A small helical surface that mixes lysines and arginine with exposed hydrophobic side chains and glycines poses an awkward chemical problem: a binder has to cover the greasy parts while finding partners for the charges and backbone groups it buries. Here the surface belonged to a transcriptional regulator from Pseudomonadota, possibly just one domain of it, and the binder was an antibody Fv. All structures and binding effects below came from computation, not from experiment.

Target sequence: MSLKKALKAVGGPSQLAGRIGVTAQAVCQWKKVPAGRVLAVERVSGVSRSDLRPDLYPPEIDRTRTGGVAL

Starting antibody: VH: EVQLVQSGAEVKKPGESLRISCKGSGYTLTNNNIEWVRQMPGKGLEWMGDIDIGFGDTTYSPSFQGHVTISADKSISTAYLQWSSLKASDTAMYYCARFYYYDDKLFYYWGQGTLVTVSS VL: DIVMTQTPLSLPVTPGEPASISCKSSQSLLFNDDDDIWLTWYLQKPGQSPQLLIYWVDNLYSGVPDRFSGSGSGTDFTLKISRVEAEDVGVYYCQNNFLFPYTFGQGTKLEIK

The predicted pose of the binder on its target:
Amino acid sequence: MSLKKALKAVGGPSQLAGRIGVTAQAVCQWKKVPAGRVLAVERVSGVSRSDLRPDLYPPEIDRTRTGGVAL
Amino acid sequence: EVQLVQSGAEVKKPGESLRISCKGSGYTLTNNNIEWVRQMPGKGLEWMGDIDIGFGDTTYSPSFQGHVTISADKSISTAYLQWSSLKASDTAMYYCARFYYYDDKLFYYWGQGTLVTVSS
Amino acid sequence: DIVMTQTPLSLPVTPGEPASISCKSSQSLLFNDDDDIWLTWYLQKPGQSPQLLIYWVDNLYSGVPDRFSGSGSGTDFTLKISRVEAEDVGVYYCQNNFLFPYTFGQGTKLEIK
């Protein structure tokens, strides 16, 4: 989902590949943005790291749900 | 209100150099790819290549690699298409185009075209 | 290079009748998951710059009448006009926006007969 949004923002797989220094063939194999590429894709697409890989960059956690203690 | 305004028509002789321009105006959000498209008289559209104005990276169609130079000056939001030595076969209409994606919508703009005539 | 092949190249139509234009790519324009297909349609009216009609196979560009529609899968694409009007005359192009170079089809000239 978020990889699709990044591709739309930059104009396609060839465009994304060129902007982040990988091959278009590599981008075409991705199902999700690889961990090592998340920050580069954020920079060139404007799609947040938390949207691209929420498993690696979780959204802000509501501290009131955990009794006011943030981790 | 985004516009792409191209430089005026050119009449040249074979062997002369030429640089034509495509200036963007209006609201500019992000880095932009400016594309160049050739249309020979009575023919279809041909993608020539593009430039990312923000990063300066260029890509050429193999048919145009080494035959033209695409460049930009991001300080004035302008892309260029340049020949060092024109040929009669360079006679064509040349369009620039630009897209950007905002708020889940695609916006796509074309310049008005620049007619280049190269006659012996 | 991805080759884009349009048929027919010439399309005379009676006003009010439907029209259909085929575009075939030599390679799939489908990106993996989420099935975006990177195919674009343009209309070039006589004496004008091209204008975007449809992007990503089936998304109508803002201001394009809903009598226009697009469909297709990986390599086979169709532009349809449900009822042709006089203002629809011009040359229709499909374009690969998937991989460089972003090649165009040859164009389909739609005329009122």

Numbering runs sequentially along each chain, without an antibody scheme. Antibody residues are marked heavy-chain or light-chain, and unmarked residues are the target's. Each variant was made from the best design so far, the incumbent, and compared with it.

The first variant changed heavy-chain phenylalanine 55 to tyrosine in CDR-H2, where the ring rested against Val44. Predicted binding was about the same. The tyrosine only grazed Arg43, so the added hydroxyl apparently found nothing useful to do.

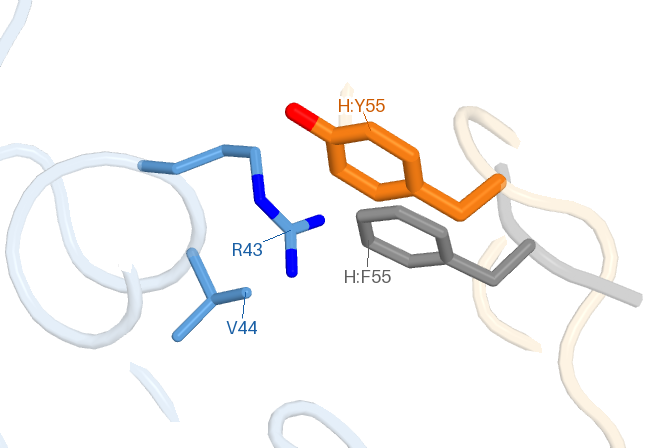
Heavy-chain phenylalanine 55 to tyrosine beside Arg43 and Val44, with the old side chain gray, the new one orange and target residues blue. Here and below, any dashes link polar atoms that lie close in one sampled model; the text goes by what most predictions agree on, which may be fewer bonds.

Next, heavy-chain asparagine 31 to threonine was paired with light-chain phenylalanine 100 to histidine. The CDR-H1 asparagine had no steady contact, while the CDR-L3 phenylalanine lay against Ser14 and Gln15 and hydrogen-bonded to Ser14 through its backbone. The pair was expected neither to help nor to hurt. The threonine brushed Arg19, and the histidine kept the Ser14 contacts and added a hydrogen bond to Gln15. Light-chain Tyr102 lost its bond to the Gly11 backbone, perhaps cancelling that gain.

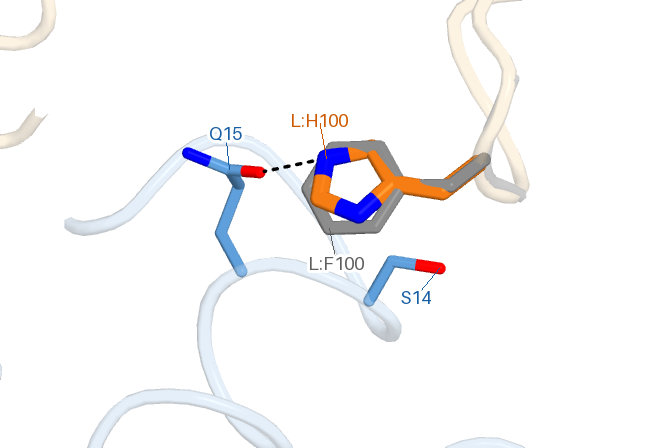
Light-chain phenylalanine 100 to histidine, with Ser14 and Gln15.

Changing light-chain tyrosine 102 to serine shortened that CDR-L3 partner of Gly11. This was predicted to impair binding severely, and the complex could not be modelled reliably. Since the previous variant had lost the same hydrogen bond without net cost, the ring's bulk probably mattered too, perhaps in supporting the loops.

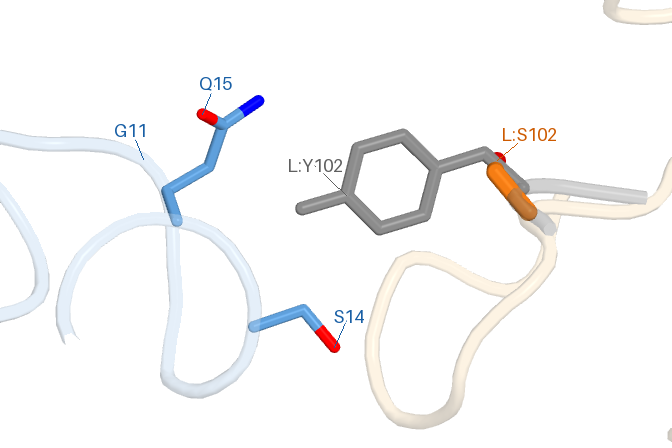
Light-chain tyrosine 102 to serine, laid onto the incumbent's pose, with Gly11, Ser14 and Gln15.

Heavy-chain tyrosine 101 to alanine came with light-chain phenylalanine 31 to asparagine. The CDR-H3 tyrosine had covered Lys8 and Ala9, and the CDR-L1 phenylalanine sat among Leu3, Leu7, Pro13, Val27 and Cys28. Together the mutations were expected to hurt badly. The alanine hardly reached its neighbors and the new asparagine retained only Pro13, although heavy-chain Asn31 gained a bond to the Ala9 backbone. Uncovering the hydrophobic patch was a likely cost, but the two effects were not separated.

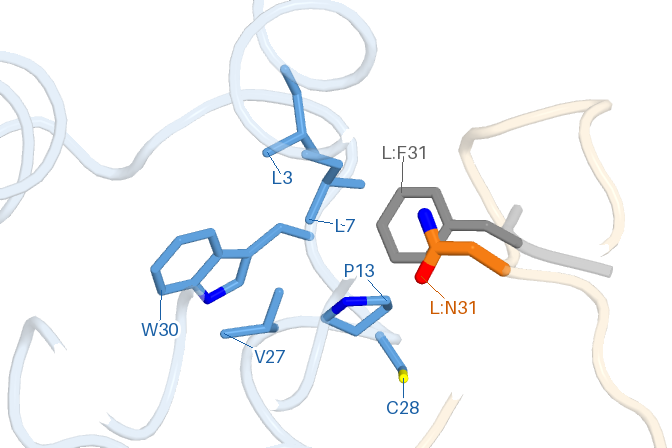
Light-chain phenylalanine 31 to asparagine amid Leu3, Leu7, Pro13, Val27, Cys28 and Trp30.

Another variant combined heavy-chain phenylalanine 55 to arginine, at the Val44 contact, with light-chain leucine 99 to phenylalanine. That CDR-L3 leucine lightly touched Pro13, Ser14, Ala24 and Cys28. Binding was predicted to be greatly impaired, and no trustworthy arrangement emerged. The arginine might have been repelled by Arg19 and Arg43, or the new ring might not have fitted.

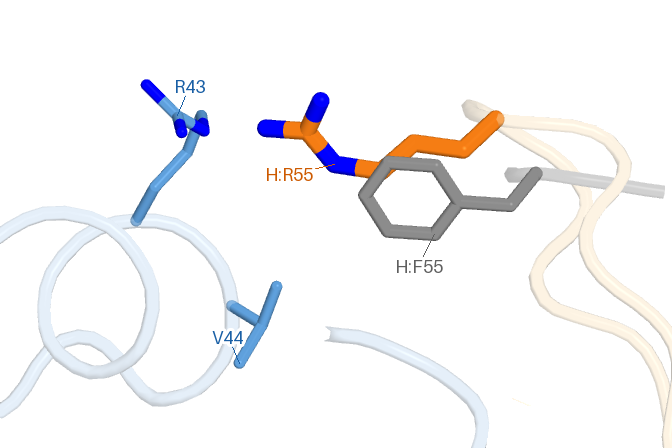
Heavy-chain phenylalanine 55 to arginine near Arg43 and Val44.

Heavy-chain asparagine 33 to threonine altered a CDR-H1 hydrogen bond partner of Arg19, while heavy-chain aspartate 57 to glutamate lengthened a CDR-H2 residue with no regular contact. The prediction scarcely moved. The threonine kept the bond, suggesting that a hydroxyl could stand in for the amide, and the glutamate still found no partner. Light-chain Asn32 also settled against Cys28.

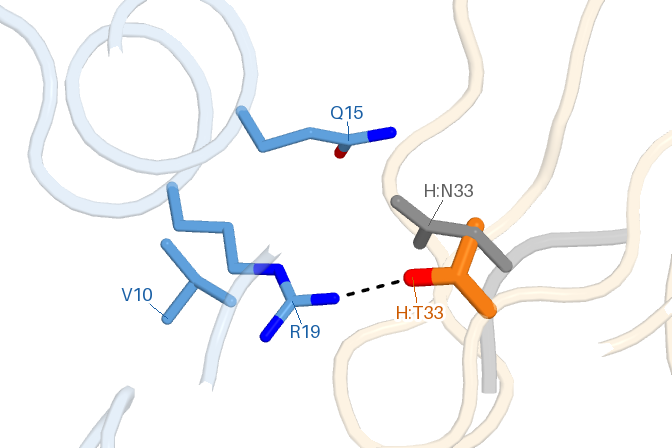
Heavy-chain asparagine 33 to threonine, with Val10, Gln15 and Arg19.

Light-chain phenylalanine 31 to tyrosine, in the patch around Leu7 and Val27, was tested with light-chain phenylalanine 100 to leucine, beside Ser14 and Gln15. This combination was expected to hurt greatly and gave no dependable model. Burying a hydroxyl among nonpolar side chains is often costly, but the leucine could also have been responsible.

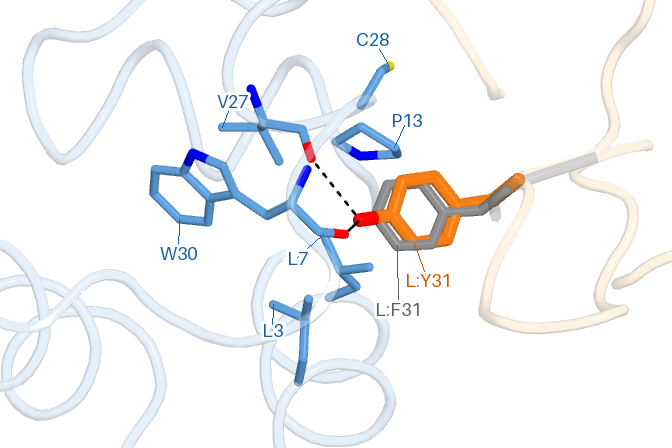
Light-chain phenylalanine 31 to tyrosine among Leu3, Leu7, Pro13, Val27, Cys28 and Trp30.

Heavy-chain asparagine 31 to threonine was then tried alone, at a position still without a steady partner. Predicted binding stayed level. The threonine skimmed Ala9, Val10 and Arg19, apparently too loosely to matter.

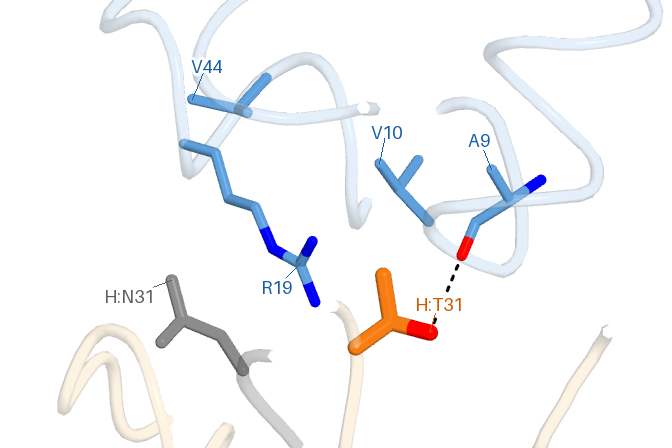
Heavy-chain asparagine 31 to threonine near Ala9, Val10, Arg19 and Val44.

The same position was changed again, heavy-chain asparagine 31 to serine, along with light-chain phenylalanine 100 to aspartate at the Ser14 and Gln15 contact. This variant was predicted to impair binding. The serine made no lasting contact, the aspartate kept Ser14 but lost Gln15, and light-chain Tyr102 let go of Gly11. A partly buried carboxylate with no counter-charge was a plausible cause, though it was not isolated.

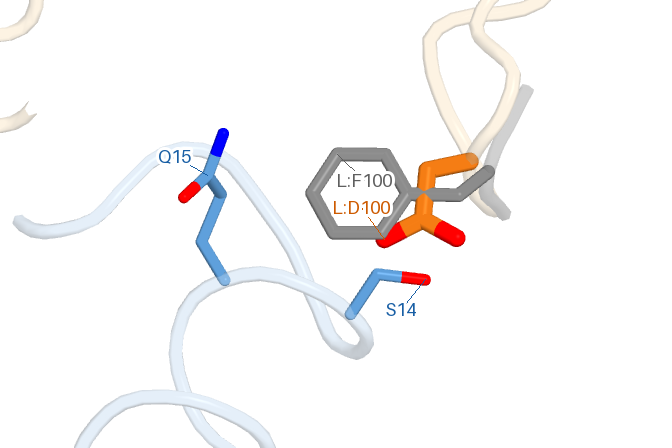
Light-chain phenylalanine 100 to aspartate, with Ser14 and Gln15.

Light-chain leucine 99 to tyrosine enlarged the residue that loosely bordered Pro13, Ser14, Ala24 and Cys28. On its own it was expected to hurt severely, and the antibody could not be placed with confidence. As with phenylalanine here, the likeliest reading was too little room for a ring: light contact need not mean spare space.

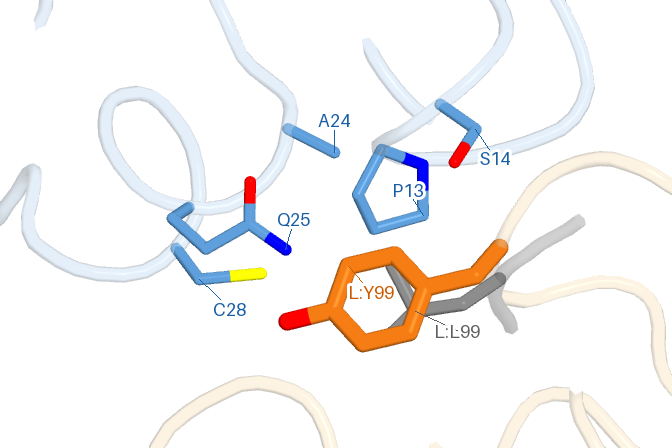
Light-chain leucine 99 to tyrosine beside Pro13, Ser14, Ala24, Gln25 and Cys28.

Heavy-chain tyrosine 101 to glutamate, over Lys8 and Ala9, was combined with light-chain phenylalanine 100 to histidine, against Ser14 and Gln15. The pair was predicted to improve binding and became the incumbent. The glutamate lay along Lys8, and the histidine hydrogen-bonded to Gln15 while keeping Ser14.

The surroundings shifted too. Heavy-chain Asp104 formed a salt bridge with Lys8, heavy-chain Phe55 reached Arg19, and heavy-chain Asp57 met Gly18. Hydrogen bonds were lost from heavy-chain Asn33 to Arg19, heavy-chain Asp50 to Gln15, and light-chain Tyr102 to Gly11. Histidine had brought no gain earlier, so the extra negative charge near Lys8 probably contributed.

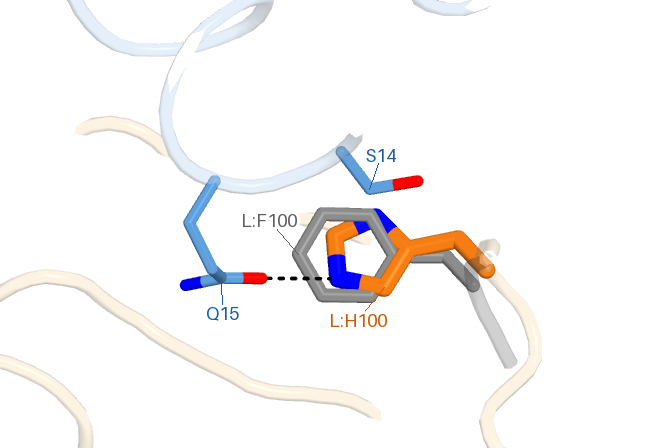
Light-chain phenylalanine 100 to histidine, shown with Ser14 and Gln15.

On this new background, heavy-chain aspartate 104 to arginine reversed the CDR-H3 charge facing Lys8, and light-chain leucine 99 to methionine changed the loose neighbor of Ala24. A large impairment of binding was predicted. The arginine had no stable partner, the methionine pressed against Ala24, and the bonds from heavy-chain Asn33 to the Val10 backbone and light-chain Asn32 to the Trp30 backbone disappeared. Trading a salt bridge for like charges was the obvious suspect, though methionine may have shared the blame.

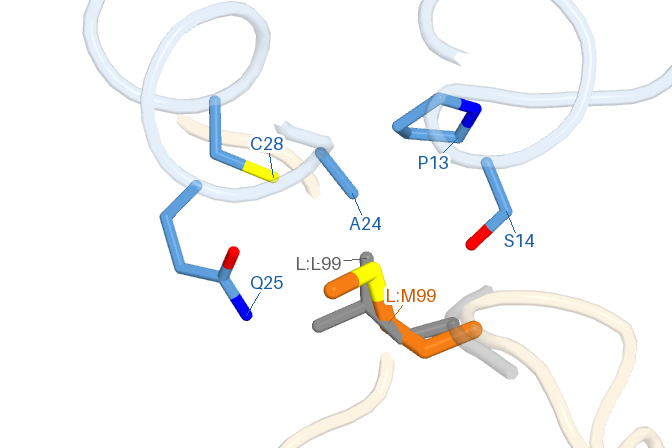
Light-chain leucine 99 to methionine, with Pro13, Ser14, Ala24, Gln25 and Cys28.

Light-chain histidine 100 to phenylalanine restored the original ring in place of the hydrogen bond partner of Gln15. The reversion was expected to hurt a great deal. The phenylalanine still touched Ser14 and Gln15, and the older bonds of heavy-chain Asn33 and Asp50 returned. However, light-chain Tyr102 lost a bond to Gln15, and the heavy-chain contacts of Phe55 with Arg19 and Asp57 with Gly18 vanished. Histidine therefore mattered alongside heavy-chain Glu101, suggesting that the two supported the shifted interface together.

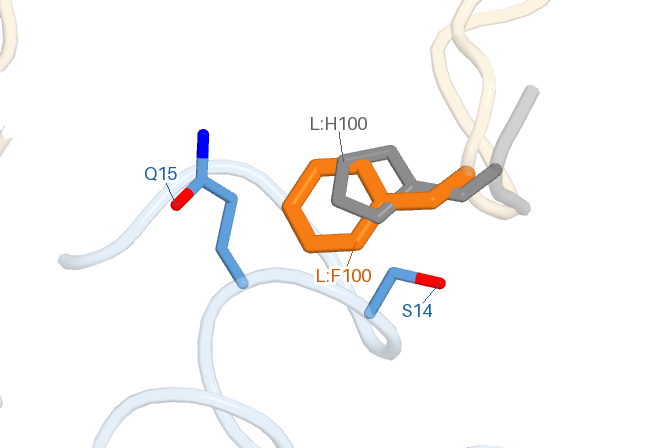
Light-chain histidine 100 to phenylalanine beside Ser14 and Gln15.

Heavy-chain aspartate 104 to tryptophan and light-chain tryptophan 56 to glutamate both altered partners of Lys8, the former its salt bridge and the latter a CDR-L2 ring lying against it. They were predicted to impair binding heavily, leaving no credible model. Although an acid and a ring were still on offer, their placement around the lysine apparently mattered.

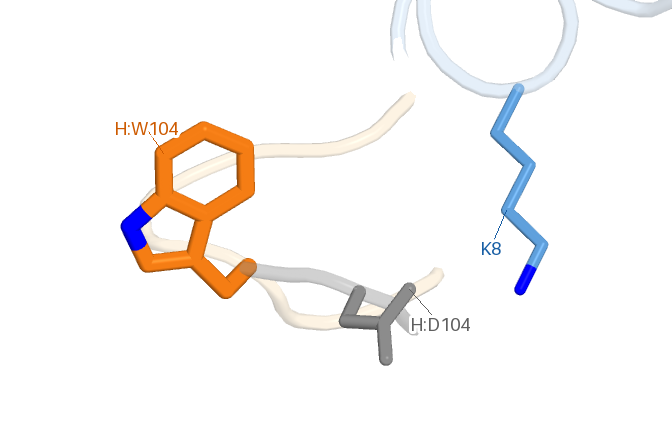
Heavy-chain aspartate 104 to tryptophan, laid onto the incumbent's pose, with Lys8.

Heavy-chain phenylalanine 55 to valine shrank the side chain that now spanned Arg19 and Val44. This was expected to hurt. The valine held neither residue, and the heavy-chain contacts of Asn33 with Val10 and Asp57 with Gly18 were lost as well. Given that tyrosine had been tolerated, the position seemed to need an aromatic ring's reach.

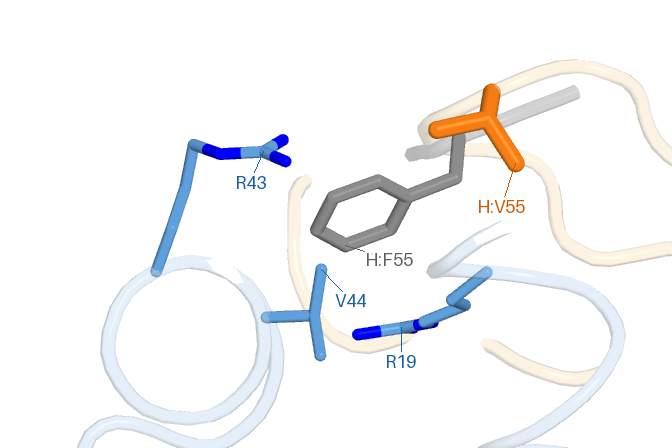
Heavy-chain phenylalanine 55 to valine near Arg19, Arg43 and Val44.

Heavy-chain aspartate 57 to valine replaced the acid resting on Gly18. It was predicted to improve binding, and this variant took over as the incumbent. The valine touched the same glycine, so the contacts alone did not explain the gain. A nonpolar side chain probably covered that bare stretch of helix more cheaply than a carboxylate, which must shed water to do so.

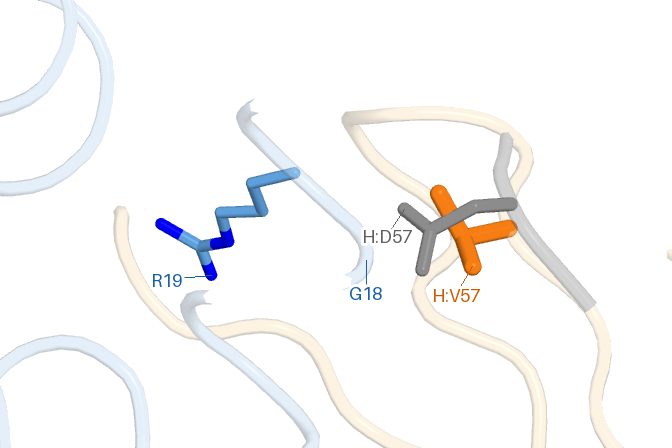
Heavy-chain aspartate 57 to valine, with Gly18 and Arg19.

Heavy-chain asparagine 31 to threonine was revisited, with the asparagine now touching Val10 and hydrogen-bonding to Arg19 and the Ala9 backbone. Once more, predicted binding was essentially unchanged. The threonine merely brushed Arg19, and heavy-chain Glu101 lost a contact with Ala9. Those bonds were perhaps exposed enough for water to replace them.

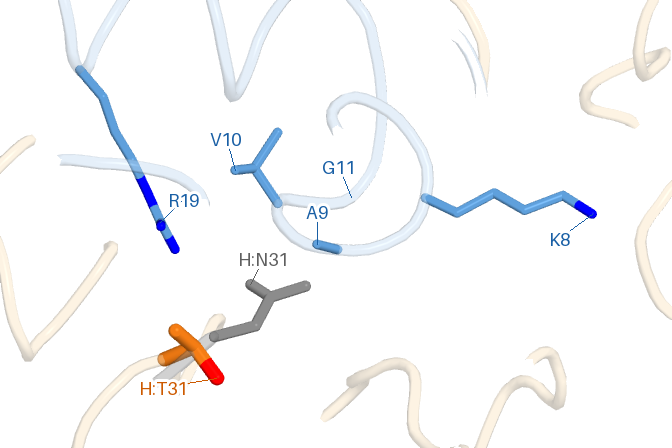
Heavy-chain asparagine 31 to threonine beside Lys8, Ala9, Val10, Gly11 and Arg19.

Heavy-chain aspartate 50 to tyrosine and heavy-chain aspartate 52 to asparagine removed two CDR-H2 charges, the first just reaching Gln15 and the second salt-bridged to Arg19. The pair was expected to hurt. The tyrosine lay against Gln15, but the asparagine only grazed Arg19. Heavy-chain Asn33 switched from Gln15 to Arg19, and light-chain Tyr102 regained Gly11. The lost salt bridge plausibly outweighed the new packing, although neither mutation was tested alone.

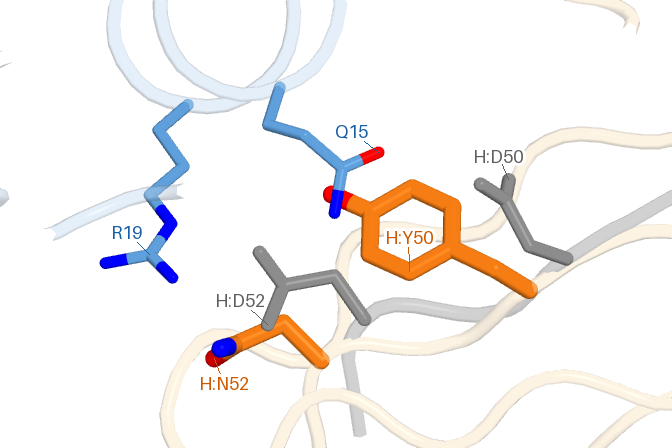
Heavy-chain aspartate 50 to tyrosine and aspartate 52 to asparagine, with Gln15 and Arg19.

The best design overall carried heavy-chain aspartate 57 to valine, heavy-chain tyrosine 101 to glutamate and light-chain phenylalanine 100 to histidine. It was predicted to bind better than the start, with a confidently modelled interface.

Final antibody: VH: EVQLVQSGAEVKKPGESLRISCKGSGYTLTNNNIEWVRQMPGKGLEWMGDIDIGFGVTTYSPSFQGHVTISADKSISTAYLQWSSLKASDTAMYYCARFYEYDDKLFYYWGQGTLVTVSS VL: DIVMTQTPLSLPVTPGEPASISCKSSQSLLFNDDDDIWLTWYLQKPGQSPQLLIYWVDNLYSGVPDRFSGSGSGTDFTLKISRVEAEDVGVYYCQNNFLHPYTFGQGTKLEIK

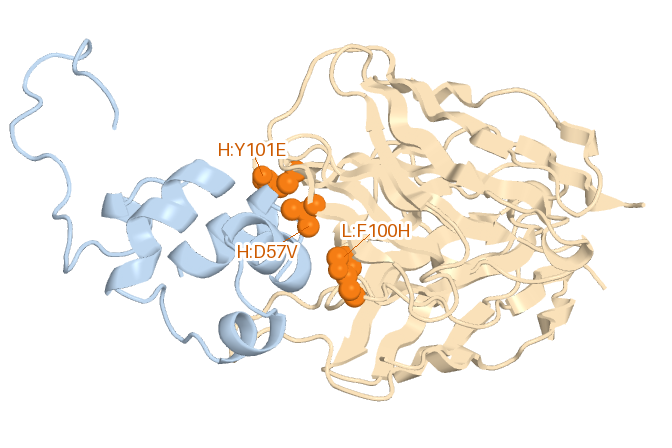
The final complex, with the target pale blue, the antibody pale orange and the side chains that differ from the start as orange spheres.

For this target, the predictions favored a nonpolar center with well-placed acids around it. Light-chain Phe31 covered the patch of Leu3, Leu7, Pro13, Val27 and Cys28, flanked by light-chain Trp38 and Phe98, which were never varied. Lys8 was best served by heavy-chain Glu101 and Asp104 together with light-chain Asp36 and Trp56. Gln15 favored polar rings, light-chain His100 and Tyr102, with the histidine's benefit seen only alongside heavy-chain Glu101. Around Arg19, the preferred arrangement was an acid at heavy-chain 52, an aromatic ring at heavy-chain 55 and valine at heavy-chain 57 over Gly18, while heavy-chain 31 accepted asparagine or threonine.

The predictions argued against a ring at light-chain 99 and against small side chains at light-chain 102 or heavy-chain 55. Less certainly, because those mutations came in pairs, they also disfavored polar groups at light-chain 31, positive charges facing the target's basic residues, and loss of the salt bridges to Lys8 and Arg19.